Variants of a minibinder against a DUF6036 domain-containing protein

Target, DUF6036 domain-containing protein: MKRQELAHILRAACDIAGDRRILVLGSQAILGTFDEDALPPAATASLEADIAFLDDPERIKADEVEGAIGEMSGFHLSYGVYAEGVHIETAIYLPSGWRGRLISWQLRSSEPADPHFLEPHDLAISKLGARRAKDLDFVDALITARLLDLGTLRERCAMIPDEHAVVRRRVDSFLASYDDRPC

Starting binder: MVEFMGLKLSKEDIFLLVAIWRELRRKGKKDSPEFLALKSLFIEFLEEFPEFREEFFEMKIEVLRDRDWEKVDKEKRKEMREKLLKLAEKQ

Backbone model:
């Protein structure tokens, strides 16, 4: 989606939940770092913004957002984009220290929301851990467009928690496939 | 009562389908054959019966607030999910 579409979602989510502190996860978190004009088509194809609230231990805010502006909502019908309300605990496979690397943006059109976005390399590692075809295509498009640094990706791969060591090995193998490519 | 795609759908049946939608999303099964069939059913239903859109959107919000939706008859949910899978196979 475009930054202005995401900003609209963030304003609506902020109003619905009564909470400005929003975490953006999933593929559209990339818009926190890059404008849609700088991104390959595979990086902006999603109509879904995955959002969590930093203060939502019972998932009430995420559920209210999903009900009001989620998939198959009146918002989705009117604007062609939607939110998925997720919980911060669904952020699995993320490299250690990911919270300290969160990106904030200065878009006035998202005010009064105070959104924070996954850093692009942390986002990519999470996608590679999930290993859906669209997730691999998303990451490959970013690497091919030179928007991600392979050295940084390997460092973040090593930061995947030990409880996910099998996933860490799979991500490492995926990254190794680029050693023979001219990038 | 509305008849759609070979299913007789009462208001309670639509609420049951919305509850199954929440269940599958909460279990991380939004890419499952059941969920994809349910999504297709809702899209086609709202296109054929646009007068029910506002009530449908209200049901989605109400299901999220109803703490007792998990107590809805498990056997009825199972039967409806099986019908959704058969419908998806025909599409």
């Amino acid at each position: 989606m475009k930054r202005q579409e995401l900003a609209h979602i963030l304003r609506a989510a902020c109003d619905i939940a009564g909470d400005r502190r929003i975490l953006v996860l999933g593929s559209q978190a990339i818009l926190g770092t890059f404008d849609e004009d700088a991104l390959p088509p595979a990086a902006t194809a999603s109509l879904e913004a995955d959002i969590a609230f930093l203060d939502d231990p019972e998932r009430i805010k995420a559920d209210e957002v999903e009900g009001a502006i989620g998939e198959m909502s009146g918002f989705h019908l009117s604007y062609g984009v939607y939110a998925e309300g997720v919980h911060i605990e669904t952020a699995i496979y993320l490299p250690s220290g990911w919270r300290g690397r969160l990106i904030s943006w200065q878009l006035r059109s998202s005010e009064p929301a105070d959104p924070h976005f996954l850093e692009p390399h942390d986002l990519a590692i999470s996608k590679l851990g999930a290993r859906r075809a669209k997730d691999l295509d998303f990451v490959d498009a970013l690497i091919t467009a030179r928007l991600l640094d392979l050295g940084t990706l390997r460092e973040r791969c090593a930061m995947i928690p030990d409880e996910h060591a099998v996933v860490r090995r799979r991500v490492d193998s995926f990254l190794a496939s680029y050693d023979d490519r001219p990038c | 009562m509305v008849e759609f795609m070979g299913l007789k759908l009462s208001k309670e049946d639509i609420f049951l389908l919305v509850a199954i939608w929440r269940e599958l999303r909460r279990k991380g099964k939004k890419d499952s054959p059941e969920f994809l069939a349910l999504k297709s059913l809702f899209i086609e239903f709202l296109e054929e019966f646009p007068e029910f859109r506002e009530e449908f959107f209200e049901m989605k919000i109400e299901v999220l607030r109803d703490r007792d939706w998990e107590k809805v008859d498990k056997e009825k949910r199972k039967e409806m999910r099986e019908k959704l899978l058969k419908l998806a196979e025909k599409q």

All structures and effects on binding described here are computed predictions, not measurements.

(1) If F57A is engineered into this binder, the target is predicted to find it a looser partner. Phe57, in binder helix 3, lies against target Met72, Ser73, Gly74 and Leu77. With alanine, the binder cannot be placed reliably, which suggests that the ring helps seat it. The starting design remains the running best.

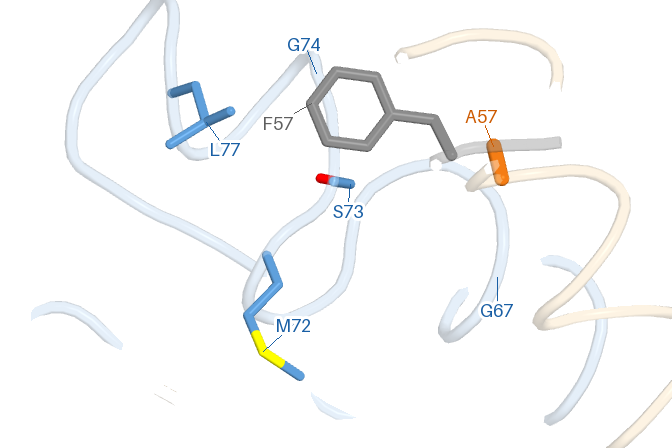
F57A, with the old side chain in gray, the new one in orange, and target Gly67, Met72, Ser73, Gly74 and Leu77 in blue. These views use one predicted model apiece and draw its polar contacts as dashes; the description keeps to bonds found in a majority of the models.

(2) The next mutant, F52K/L64V, greatly helps predicted binding. Both swaps are in binder helix 3. Leu64 rests on target Asp63 and Gly67, whereas Val64 rests on Asp63 and Glu64. Binder residue 52 makes no lasting contact before or after, although added positive charge may suit this acidic site. Neither swap can be credited alone, and both are carried forward.

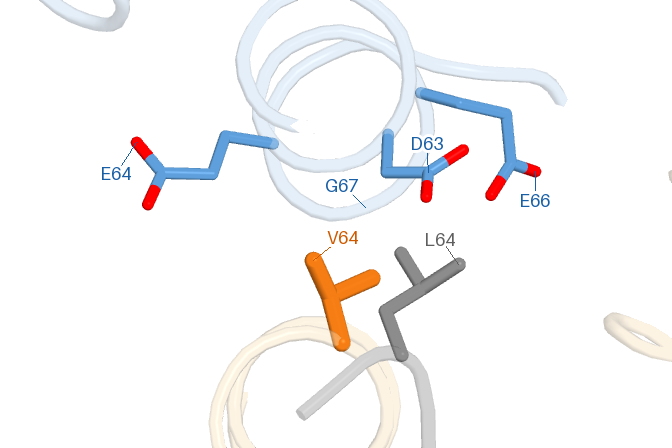
L64V with target Asp63, Glu64, Glu66 and Gly67.

(3) Predicted binding after R65S is on par with that of the running best. Arg65, in binder helix 3, only grazes target Glu64, so little is lost when serine falls out of reach. Elsewhere, binder Arg22 gains a salt bridge to target Glu66, without evident benefit. The swap is not kept.

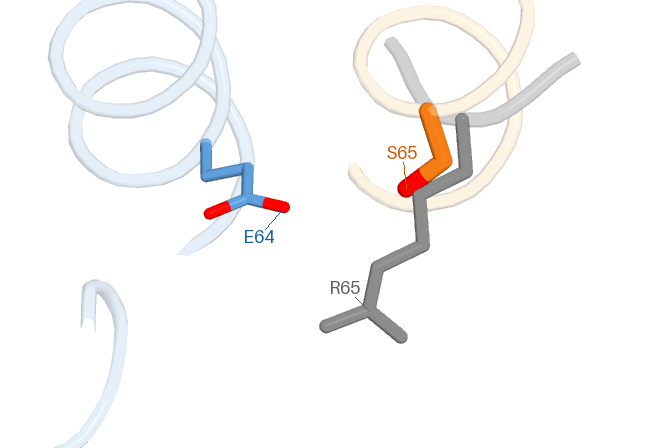
R65S with target Glu64.

(4) Judged against the running best, I43S confers essentially no change in modelled binding. Ile43, in binder helix 2, packs against target Met72, which the small, polar serine hardly reaches. That hydrophobic contact may be dispensable, or offset by renewed packing of binder Lys39 against target Glu71. The binder keeps Ile43.

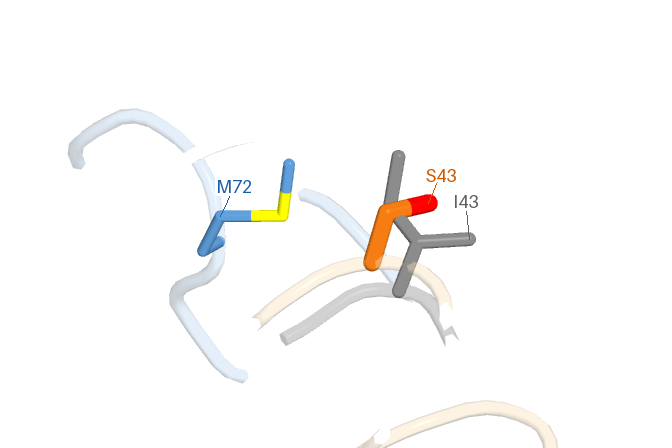
I43S with target Met72.

(5) When V64Y is applied, binding is expected to strengthen. Binder Val64 touches target Asp63 and Glu64, while tyrosine lies along Asp63, Glu66 and Gly67 and hydrogen-bonds to Glu66. Glycine leaves room on the target helix for a ring, and a hydroxyl pairs well with a carboxylate, which together may explain the gain. This mutant becomes the running best.

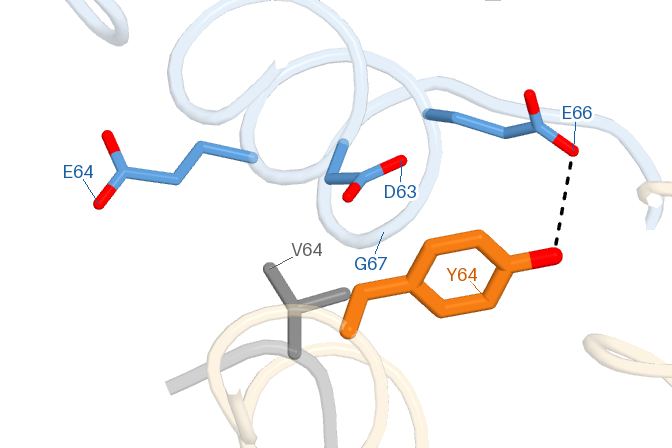
V64Y with target Asp63, Glu64, Glu66 and Gly67.

(6) With F57V, the predicted interface is worse than that of the running best. Binder Phe57 now covers target Ser73, Gly74 and Leu77, but valine reaches only Gly74. Binder Ile61 also loses target Ala68, though binder Phe56 settles against target Met72. Like alanine, valine seems too small to span this patch, and Phe57 stays.

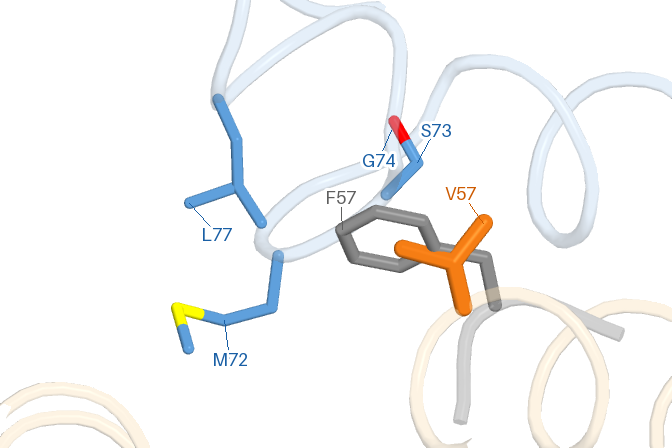
F57V with target Met72, Ser73, Gly74 and Leu77.

(7) If R65K is introduced, the binder is predicted to be neither a tighter nor a looser partner. Lysine preserves the positive charge and, like arginine, merely brushes target Glu64. The running best is unchanged.

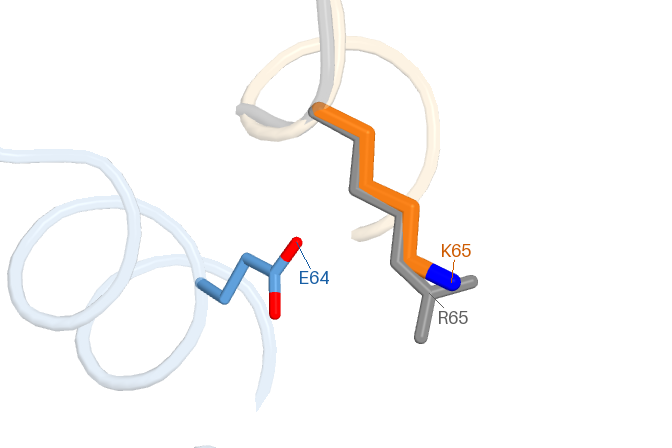
R65K with target Glu64.

(8) Consider R65S again, now beside binder Tyr64. It makes no appreciable difference to predicted binding. The faint contact with target Glu64 disappears, as does the packing of binder Lys60 against target Met72. Charge at binder position 65 thus appears unnecessary in both backgrounds, but serine offers no advantage and is dropped.

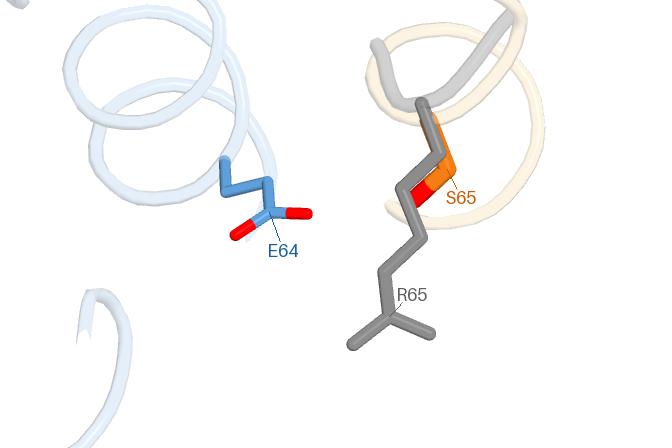
R65S with target Glu64.

(9) Computed binding after R25K is level with that of the running best. Arg25, in binder helix 1, forms salt bridges with target Glu48, Glu66, Glu71 and Glu84. Lysine keeps those to Glu66 and Glu71, while binder Tyr64 loses its hydrogen bond. A positive charge in this acidic cluster may matter more than the broad reach of the guanidinium group. Arg25 is retained.

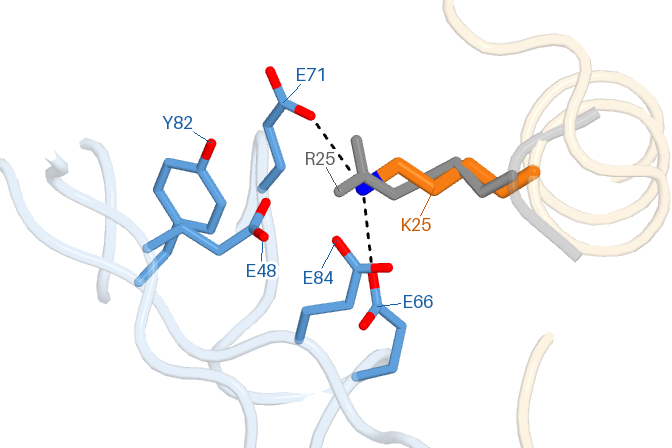
R25K with target Glu48, Glu66, Glu71, Tyr82 and Glu84.

(10) Relative to the running best, R26A/F56Y confers no clear change in predicted binding. In binder helix 1, alanine removes a positive charge close to target Arg59, but also the packing against it. In helix 3, Phe56 scarcely meets target Met72, whereas tyrosine packs against it and hydrogen-bonds to its backbone. Binder Tyr64 again loses its hydrogen bond. These gains and losses may cancel or may each be small, and neither swap is kept.

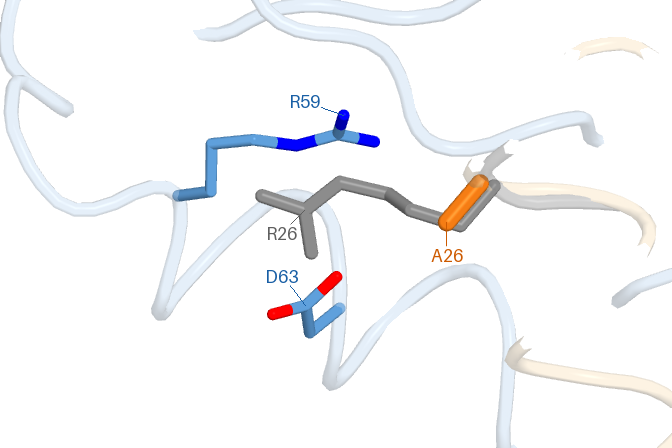
R26A with target Arg59 and Asp63.

(11) When I61V is applied, binding is expected to stay much the same. Both side chains pack from binder helix 3 onto target Ala68, so the extra carbon of isoleucine apparently adds little. The binder keeps Ile61.

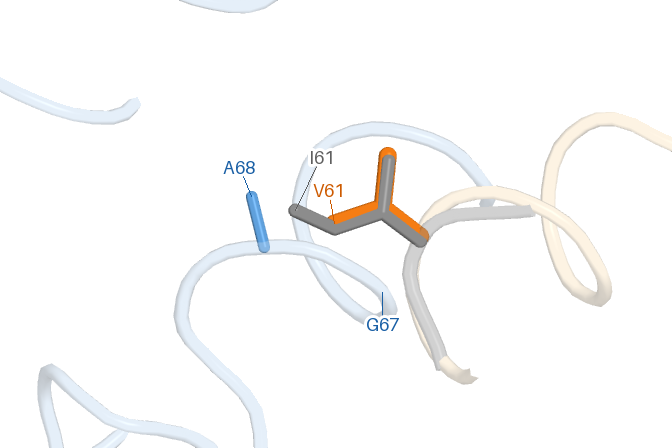
I61V with target Gly67 and Ala68.

(12) With F56W, the modelled interface is about equal to that of the running best. Tryptophan turns a glancing contact with target Met72 into packing and a backbone hydrogen bond. Binder Phe42 also meets that methionine, while binder Lys60 stops packing against it. As with tyrosine here, added contacts bring no net gain, and the swap is not adopted.

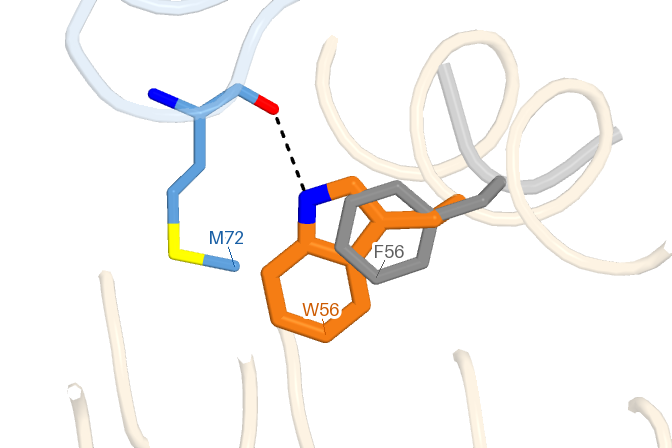
F56W with target Met72.

(13) If E54K/R65K is built in, the target is predicted to find the binder an equivalent partner. Residue 54, in binder helix 3, has no persistent target contact with either charge, and Lys65 only skims target Glu64, as arginine does. Both positions seem peripheral, and neither swap is carried forward.

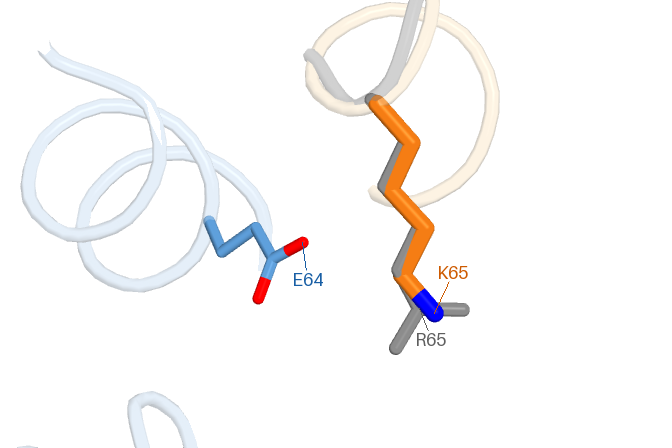
R65K with target Glu64.

(14) The next mutant, R25N/F57V, hurts predicted binding. Neutral Asn25 trades the salt bridges of binder Arg25 for a hydrogen bond to target Glu66, although binder Lys30 picks up target Glu71. Binder Val57 again keeps target Gly74 but loses Ser73 and Leu77. Because F57V is unfavorable alone, any cost of R25N remains unresolved. Both swaps are discarded.

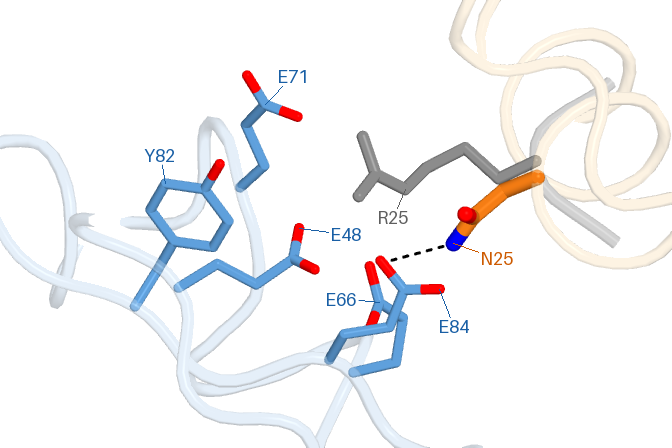
R25N with target Glu48, Glu66, Glu71, Tyr82 and Glu84.

(15) Predicted binding after F4V is better than that of the running best. Neither phenylalanine nor valine at this position in binder strand 1 touches the target consistently, so the contacts do not explain the gain. The swap is carried forward.

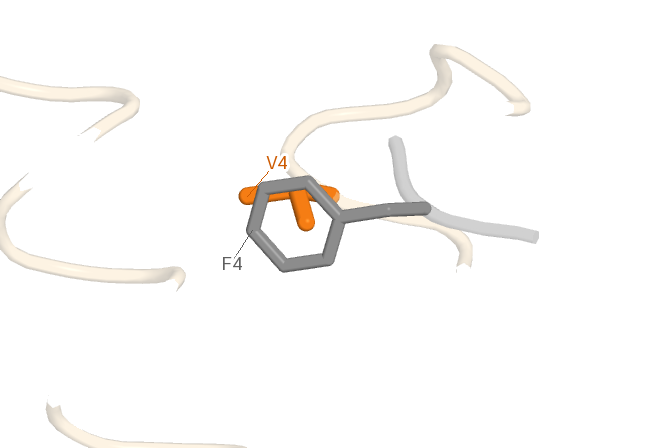
F4V, with no target residue near enough to be drawn.

(16) Judged against the running best, K60T confers greatly diminished binding in the prediction. Lys60, in binder helix 3, hydrogen-bonds to the backbone of target Glu71 and lies against Met72 and Ser73. Threonine instead touches target Ala68, and the binder docks differently. It is probably too short to reach the target loop that lysine holds. Lys60 stays.

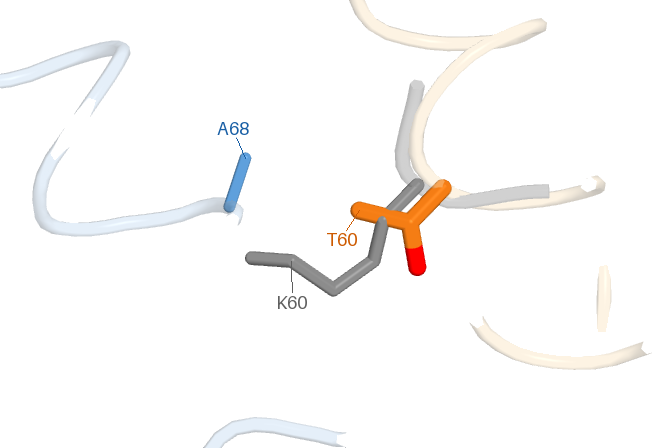
K60T with target Ala68, the old binder superimposed on the new pose.

The best design overall carries F4V/F52K/L64Y and is predicted to bind far better than the start, with a confidently modelled interface.

Final binder: MVEVMGLKLSKEDIFLLVAIWRELRRKGKKDSPEFLALKSLFIEFLEEFPEKREEFFEMKIEVYRDRDWEKVDKEKRKEMREKLLKLAEKQ

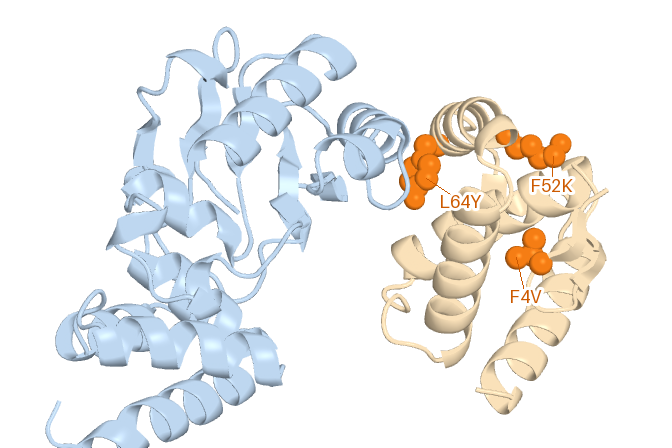
The final complex, with the target in pale blue, the binder in pale orange and side chains that differ from the start as orange spheres.

The predictions favor a binder whose helix 3 holds the target loop from Glu71 to Ser73 and the helices beside it. This calls for a large hydrophobic ring at binder position 57, a long hydrogen-bond donor such as lysine at 60, and tyrosine rather than valine at 64. Binder Val4 is also favored, for unexplained reasons, while Lys52 is supported only as part of a pair.

Around this core, binder Trp21 packs against target Glu71 and Met72, and binder Arg22, Arg25, Lys30, Lys39, Arg65 and Arg67 pair with the target's acidic side chains in the final model. Of these binder residues, only Arg25 and Arg65 are varied: the first accepts lysine, the second lysine or serine. Binder positions 43 and 61 tolerate smaller side chains, and larger rings at 56 bring no predicted advantage. The changes to avoid, according to the predictions, are short side chains in place of binder Phe57 or Lys60.